Target, bacteriohemerythrin from Austwickia sp.: MTLLTWGPELELGIPEIDRQHQRLVGILNALDSGVKHGYCRNILGSVLQELVKYTVFHFTFEERLMKTYHLPSADGHAAEHAAFTTTVLEFQSRFDVGHKDVSDDVLRFLRDWLKGHIMGTDHAMVTLLRSKIDHEVLTAMACAVGEPSLTH

Starting minibinder: QSPFELKDEIIDMLLELAANGKLSKSETVSFFRSLKYIFDKADFSDFGFGDDDDEAEEELEAMLEFLRSQQ

Predicted structure:
């Protein structure tokens, strides 16, 4: 069973943002799979580190776009990012020293937060951004982003 | 840094430069098309059979370096 299934309800309509969200979902599902298969702490720690690192990258990407396009909700959106980032960094610190494990409760928290953030705050952001980014640029981006299944 | 991480950074730079007026619409579209071309011709296999990815990776790095110089 997949912790968070990627599907059309998570697609917001800016191809690079959708791809980054899909990447986050993939890393989260890899963490869940690692827990369920009994992977060692070092491997789980590496997946958790990748999740944290990509989360920070992704939040920075969104915050730069919101600043660049002067979105009125930018400060509130960034505050949501900072709160989540603080929470996951504190968890990672405790995990790294052996005081916490990746429990089912932690996995459900990460899933529910990510899904809720994408479908709520990010959806509102993308709705505004789509009206401000040239359609030809969005089309060219979609072609360049593409889902790799084969190299051709 | 993997080619896919370079792709993410390039797209980030393209959107920022376009929004700030540092790239025209046609220049931005041309860069997205170049990015697609590099990935279509390259063999970025996760199974290690692609011998040509060094040249394509160098092209991606050159594109990112150029875009950073336009900031």
């Amino acid at each position: 069973m997949t912790l968070l299934t990627w599907g059309p309800e998570l697609e917001l309509g800016i191809p690079e943002i959708d791809r980054q969200h899909q990447r986050l979902v993939g890393i989260l599902n890899a963490l869940d799979s690692g827990v369920k298969h009994g992977y060692c702490r070092n491997i789980l720690g590496s997946v958790l580190q990748e999740l944290v690192k990509y989360t920070v990258f992704h939040f920075t990407f969104e915050e730069r776009l919101m600043k660049t396009y002067h979105l009125p909700s930018a400060d509130g959106h960034a505050a949501e990012h900072a709160a989540f980032t603080t929470t996951v960094l504190e968890f990672q610190s405790r995990f790294d020293v052996g005081h916490k494990d990746v429990s089912d409760d932690v996995l459900r928290f990460l899933r529910d937060w990510l899904k809720g953030h994408i479908m709520g705050t990010d959806h509102a952001m993308v709705t505004l951004l789509r009206s401000k980014i040239d359609h030809e640029v969005l089309t060219a981006m979609a072609c360049a982003v593409g889902e790799p299944s084969l190299t051709h | 840094q993997s080619p896919f991480e370079l792709k993410d950074e390039i797209i980030d730079m393209l959107l920022e430069l376009a929004a700030n007026g540092k790239l025209s619409k046609s220049e931005t579209v041309s860069f997205f098309r170049s990015l697609k071309y590099i990935f279509d011709k390259a063999d970025f296999s996760d199974f290690g059979f692609g011998d040509d990815d060094d040249e394509a990776e160098e092209e991606l790095e050159a594109m990112l370096e150029f875009l950073r110089s336009q900031q």

Every structure and every change in binding described here is predicted by computation, not measured.

True or false: F32L with A42K would boost affinity over the starting design, our first baseline? In the binder's second helix, Phe32 rests against target Ala140, Met141 and Ala144, while Ala42 has no steady contact.

Prediction: False; affinity falls sharply. The candidate cannot be placed reliably on the target. Leucine may fill this hydrophobic patch less well than an aromatic ring, though the two replacements cannot be judged separately.

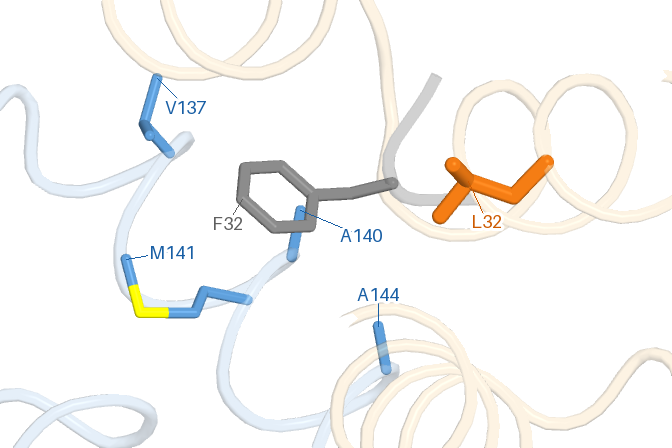
F32L, overlaid on the baseline pose near target Ala140, Met141 and Ala144, with the old side chain gray, the new one orange and target residues blue. In every panel, a dashed line is a polar contact in that particular model; the text goes by what most predictions agree on, which may be fewer bonds.

Does D12E with L35P leave binding intact? Binder Asp12, in the first helix, touches target Phe61 and forms a salt bridge with Arg64. Binder Leu35, in the second, only grazes target Ala144.

Prediction: No, binding is badly impaired. The binder shifts, Glu12 touches Phe61 and Arg64 without the salt bridge, and binder Lys36 leaves target Cys143 and Ala144. Proline lacks a backbone hydrogen-bond donor and may distort the second helix.

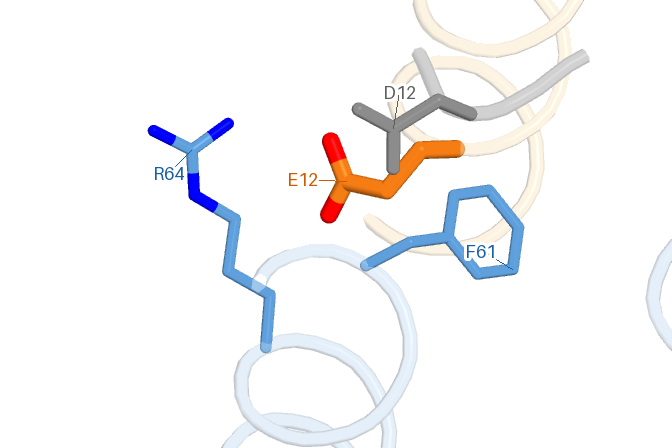
D12E beside target Phe61 and Arg64.

Should the candidate with A19K and L35V be considered a downgrade? Binder Ala19, in the first helix, sits against target Thr68 and Tyr69, and Leu35 lies at the edge of target Ala144.

Prediction: Yes, a large downgrade, with no dependable binding arrangement. A long, charged lysine may suit alanine's close contact poorly, but valine's share is unknown.

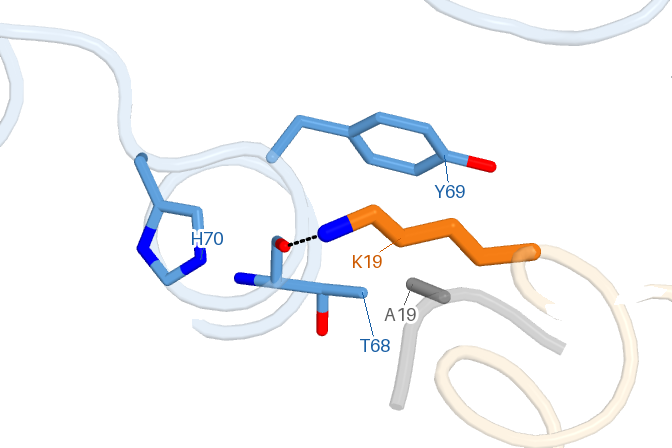
A19K near target Thr68, Tyr69 and His70.

Does D12E with L15F reduce binding? Binder Asp12 pairs with target Arg64, and Leu15, one helical turn along, nestles against target Leu65 and Met141.

Prediction: Yes, greatly. Glu12 keeps the salt bridge, and Phe15 additionally reaches target Glu16, Phe61 and Ile133. However, binder Asp8 loses its hydrogen bond to target Tyr54. The larger ring may disturb the surrounding fit even while touching more of the target.

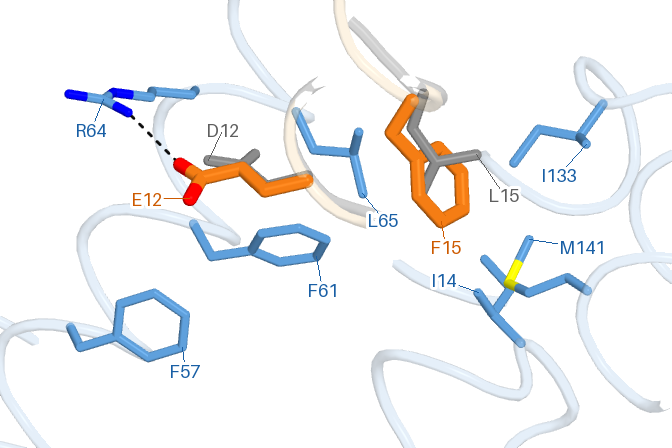
L15F and D12E among target Phe61, Arg64, Leu65, Ile133 and Met141.

True or false: D12E, K36L, D40G and D43E together would raise affinity? Binder Asp12 meets target Phe61 and Arg64, and Lys36 lies against target Cys143 and Ala144. Asp40 in the second helix and Asp43 in a loop have no steady partners.

Prediction: False; affinity drops steeply. The binder adopts a different pose in which none of the new residues holds a contact. Altering contacts on both helices, and adding a helix-weakening glycine, may undermine the original arrangement.

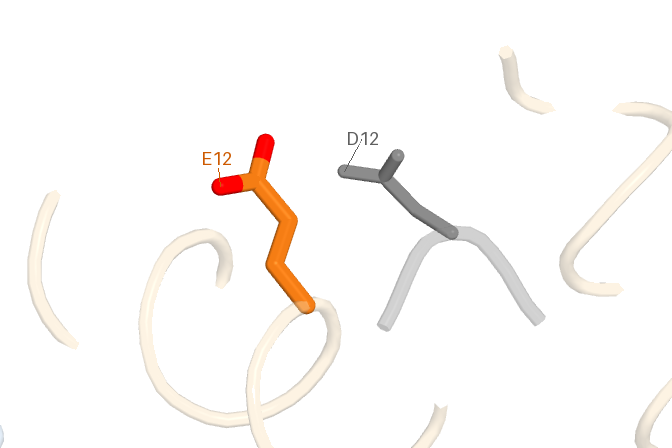
D12E, with the old binder overlaid on the new pose and no target residue close enough to show.

Does binding survive E16I with L35V? Binder Glu16, in the first helix, forms a salt bridge with target Arg64, and Leu35 just brushes target Ala144.

Prediction: Yes, and it improves. Ile16 lies against target Phe61, Arg64 and Leu65, Val35 settles onto Ala144, and binder Ile11 gains Ala144 and Val145. Better hydrophobic packing plausibly outweighs the loss of both binder salt bridges to Arg64, from positions 12 and 16. Neither replacement can be credited alone, and both carry forward into the new baseline.

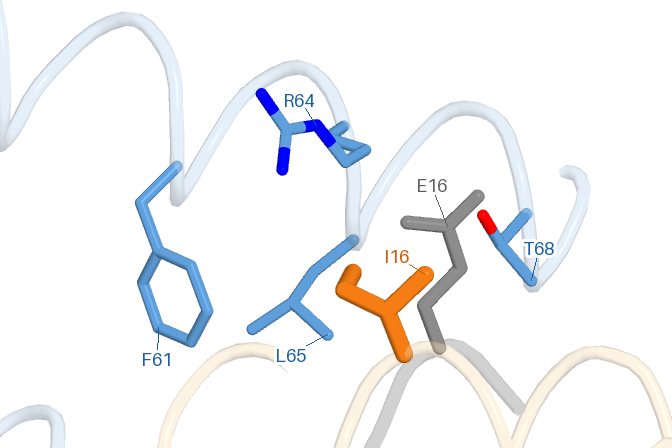
E16I beside target Phe61, Arg64, Leu65 and Thr68.

Is the candidate with I11N and A19S a step down from this baseline? In the binder's first helix, Ile11 touches target Glu16, Ala144 and Val145, and Ala19 touches target Thr68 and Tyr69.

Prediction: Yes, a long way down, and its placement is uncertain. Both replacements put polar groups where nonpolar side chains meet the target, which may cost water contacts without supplying hydrogen bonds in return.

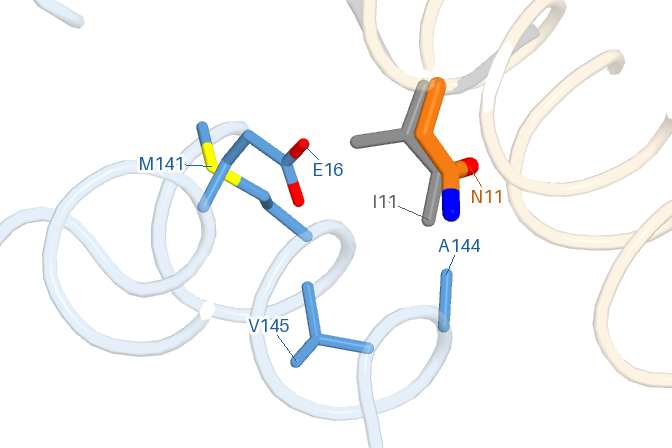
I11N, overlaid on the baseline pose near target Glu16, Ala144 and Val145.

Does F49S with D54A weaken binding? Neither binder Phe49, in a loop, nor Asp54, in the third helix, has a steady target contact.

Prediction: No, binding holds about level. The new residues also stay clear of the target, which probably explains the tolerance. The baseline stays as it is.

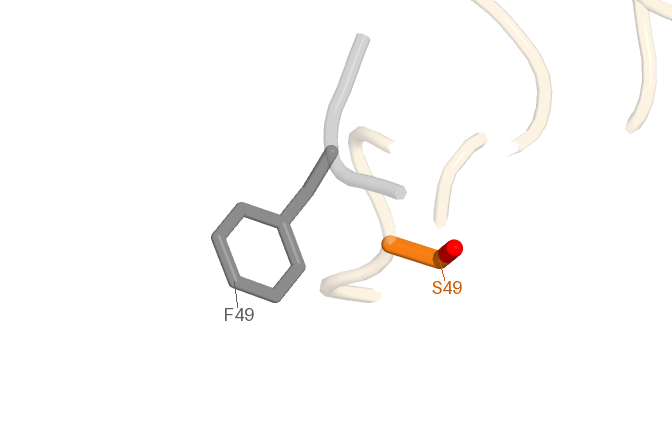
F49S, with no target residue close enough to show.

True or false: I11R, A19E, V29N and V35L would strengthen binding? Binder Ile11 touches target Glu16, Ala144 and Val145, and Ala19 touches Thr68 and Tyr69. On the binder's second helix, Val29 meets target Glu136, Val137 and Ala140, and Val35 meets Ala144.

Prediction: False; binding is far weaker, and no reliable pose emerges. Charged or polar groups at positions 11, 19 and 29 probably disrupt the nonpolar face that the two helices share.

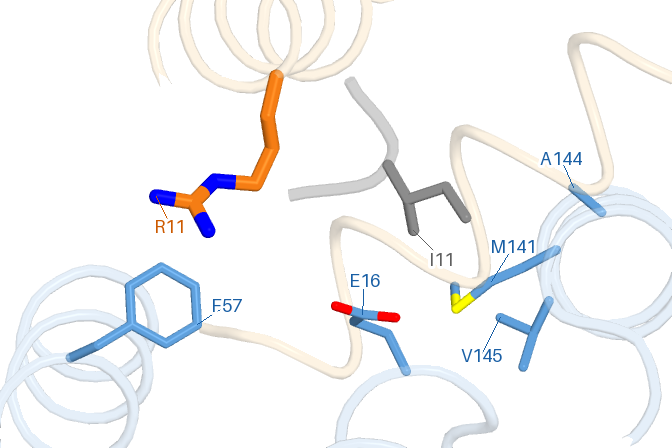
I11R, overlaid on the baseline pose near target Glu16, Met141, Ala144 and Val145.

Does I11H with V29A preserve binding? Binder Ile11 contacts target Glu16, Ala144 and Val145, while Val29 covers target Glu136, Val137 and Ala140.

Prediction: No, binding suffers heavily. His11 keeps Ala144 and Val145, but Ala29 reaches only Glu136. Binder Lys7 also loses its hydrogen bond to the backbone of target Val145. A more polar residue at 11 and a smaller one at 29 may both loosen the fit.

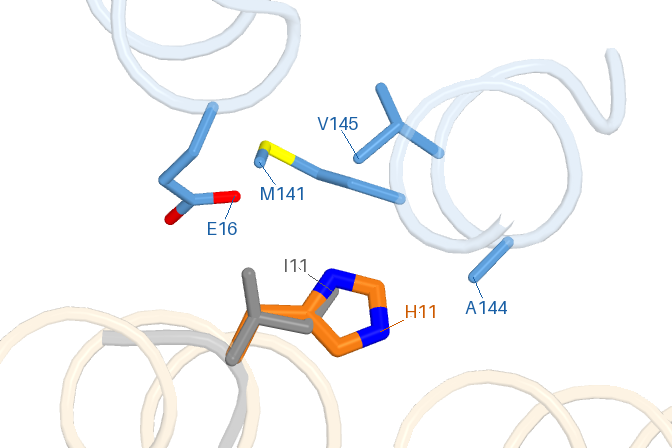
I11H beside target Glu16, Ala144 and Val145.

Would D8E, I11F, L15F and R33G amount to a downgrade? Binder Asp8 pairs with target Arg19, Ile11 touches Glu16, Ala144 and Val145, and Leu15 touches Phe61, Leu65 and Met141. Binder Arg33 skims target Glu136.

Prediction: Yes, a severe one. Glu8 keeps the salt bridge and hydrogen-bonds to target Tyr54, though it lies near the like-charged target Glu16. Both rings retain the old contacts, yet binder Ile16 leaves Arg64 and Val35 leaves Ala144. Crowding by the rings is a possible cause, as is a second helix loosened by Gly33.

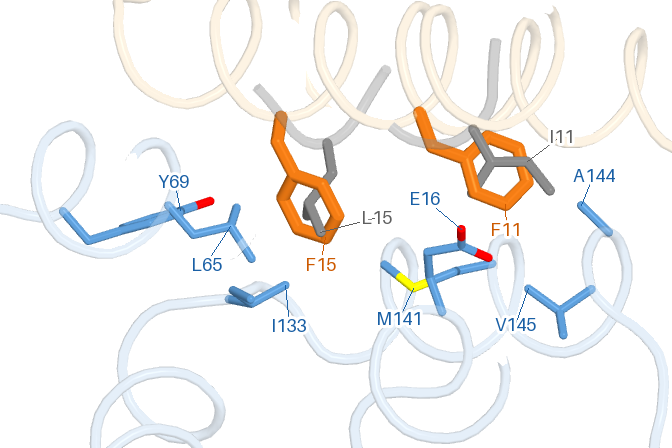
L15F and I11F among target Leu65, Ile133, Met141, Ala144 and Val145.

Do A19K, F31Y, E57K and F66Y lower affinity? Binder Ala19 rests on target Thr68 and Tyr69. Phe31 in the second helix, and Glu57 and Phe66 in the third, have no steady target contact.

Prediction: Yes, considerably. Lys19 keeps the same neighbors, but the pose shifts and binder Ile11 loses target Ala144. Lysine may need more room than this spot offers, although the other replacements could affect the binder's own fold.

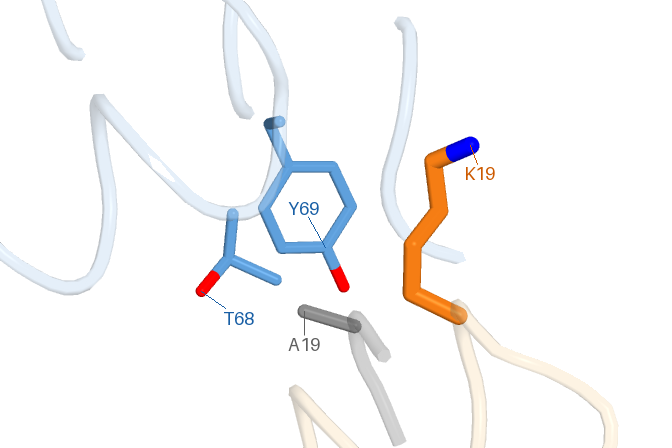
A19K against target Thr68 and Tyr69.

True or false: K7L, D8N, D12P and I16F, all in the binder's first helix, would improve affinity? Lys7 hydrogen-bonds to the backbone of target Ala144 and Val145, and Asp8 pairs with target Arg19. Asp12 hydrogen-bonds to target Gln20, and Ile16 touches target Phe61, Arg64 and Leu65.

Prediction: False; affinity is much lower. The pose shifts, the hydrogen bonds and salt bridge disappear, and Phe16 touches only Arg64. Leucine cannot donate a side-chain hydrogen bond, asparagine has no charge, and proline may bend the helix.

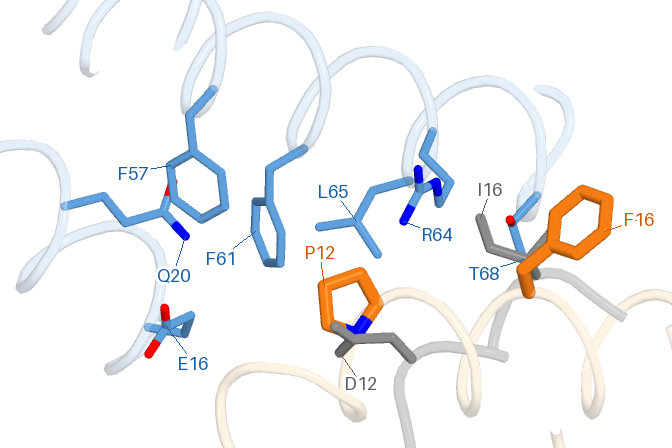
D12P and I16F near target Gln20, Phe61, Arg64 and Leu65.

Do K7E, D12E, A19G and K36S leave binding unharmed? Binder Lys7 bonds to the target backbone at Ala144 and Val145, and Asp12 touches target Glu16, Gln20 and Phe61. Binder Ala19 meets target Thr68 and Tyr69, and Lys36 meets Cys143.

Prediction: No, binding is greatly impaired, with no trustworthy placement. Glutamate cannot take over lysine's role as a donor, and glycine and serine offer less surface for packing. Any of these losses could contribute.

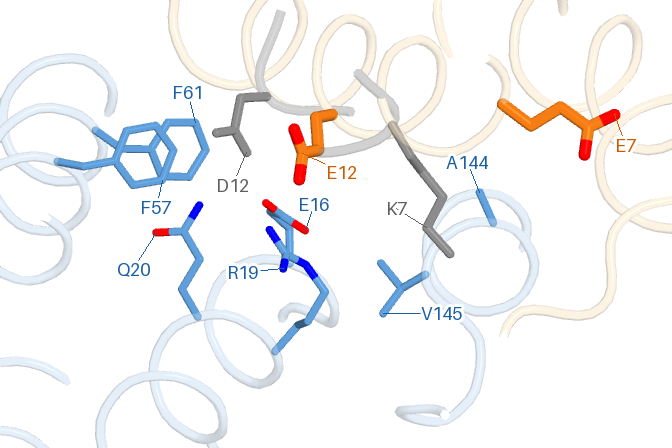
D12E and K7E, overlaid on the baseline pose near target Glu16, Gln20, Phe61, Ala144 and Val145.

Should D8E, A18L, D51E and E58K be counted a downgrade? Binder Asp8 forms a salt bridge with target Arg19. Ala18 in the first helix, and Asp51 and Glu58 in the third, have no steady contacts.

Prediction: No, an upgrade. The pose shifts so that Glu8 and Asp12 both pair with target Arg64, Leu18 reaches target Val137, and binder Leu15 gains target Thr68. Glu51 and Lys58 remain off the interface. The new charge pairing and hydrophobic contact may work together, since D8E also appears in an earlier, much weaker candidate. All four replacements carry forward into the new baseline.

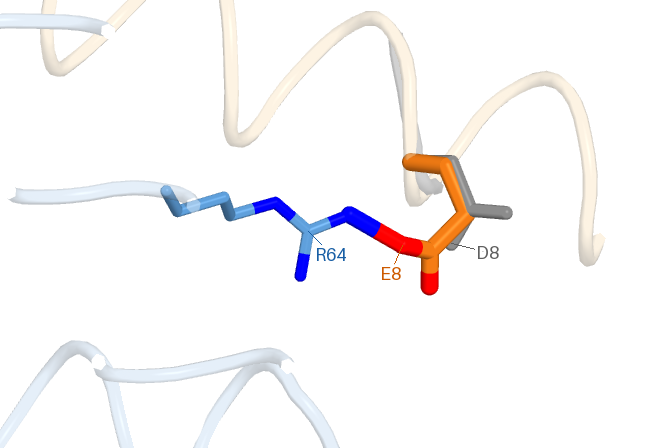
D8E beside target Arg64, with the old binder overlaid on the new pose.

Do E8D, V29I, V35L and F49S reduce binding? Binder Glu8 pairs with target Arg64, Val29 touches Glu136, Val137 and Ala140, and Val35 touches Ala144. Binder Phe49 has no target partner.

Prediction: Yes, by a wide margin. The pose shifts, and Asp8 returns to target Arg19, close to the like-charged target Glu16. Ile29 keeps valine's contacts, while Leu35 hardly meets Ala144. The shorter acid and the bulkier second-helix residues may fit the baseline arrangement poorly. Ser49, tolerated earlier, is a less likely cause.

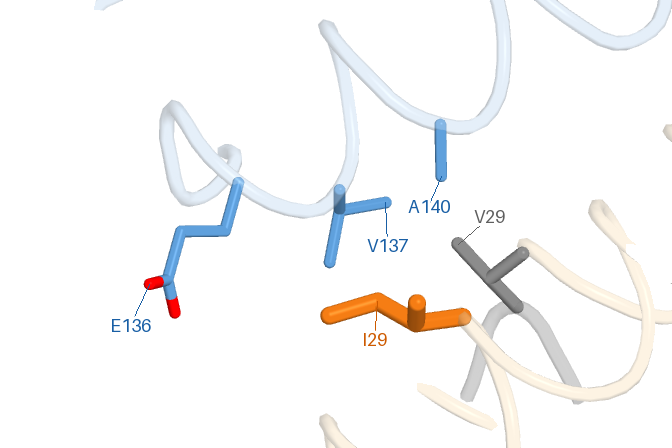
V29I beside target Glu136, Val137 and Ala140.

True or false: K7I, E8D, D12A and K25F would boost affinity? Binder Lys7 hydrogen-bonds to the backbone of target Val145, and Glu8 and Asp12 pair with target Arg64. Binder Lys25, in the second helix, forms a salt bridge with target Asp134 and touches Val137.

Prediction: False; affinity falls steeply, and the model finds no convincing pose. The nonpolar side chains at 7, 12 and 25 cannot make these polar links, which probably help position both helices.

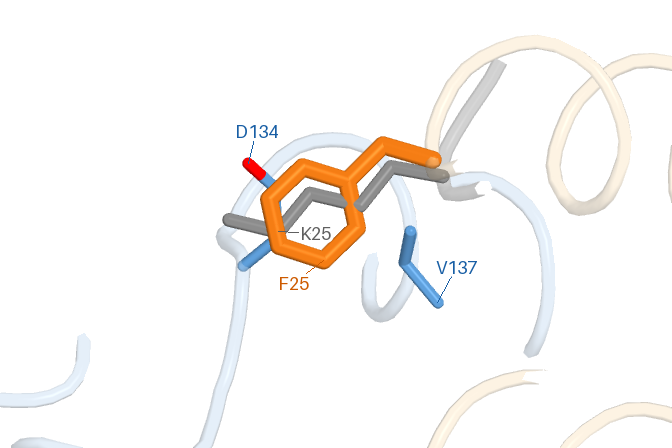
K25F near target Asp134 and Val137.

The best design overall carries D8E, E16I, A18L, L35V, D51E and E58K. It is predicted to bind far better than the starting design, with a confidently modelled interface.

Final sequence: QSPFELKEEIIDMLLILLANGKLSKSETVSFFRSVKYIFDKADFSDFGFGEDDDEAEKELEAMLEFLRSQQ

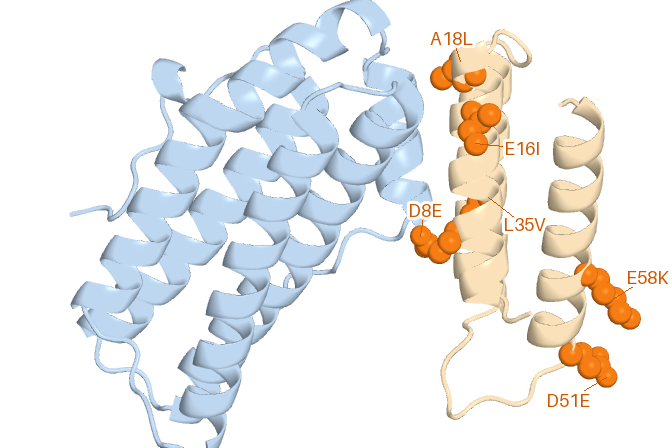
The whole final complex, with the target pale blue, the binder pale orange and side chains that differ from the start as orange spheres.

The predictions favor a nonpolar face spread across the binder's first two helices. On the first, Ile11 meets target Arg64 and Val145, Leu15 meets Arg64, Thr68 and Met141, Leu18 meets Val137, and the small Ala19 meets Tyr69. On the second, Val29, the aromatic Phe32 and the compact Val35 cover the target helix from Glu136 to Ala144. Binder Ile16 arrives with a predicted gain but has no steady contact in the final pose.

Around this face, the predictions favor matched polar partners: binder Glu8 and Asp12 for target Arg64, Lys25 for Asp134, Arg33 for Glu136, and Lys7 for the Val145 backbone. Binder Lys36 adds contact with target Cys143.

They disfavor candidates with proline in the contacting helices, polar residues at binder positions 11 or 29, rings at 11 or 15, glutamate at 12, or any of the replacements tried for Ala19 and Phe32. Because every candidate combines replacements, these preferences are inferred from groups of changes and are not established for any single position.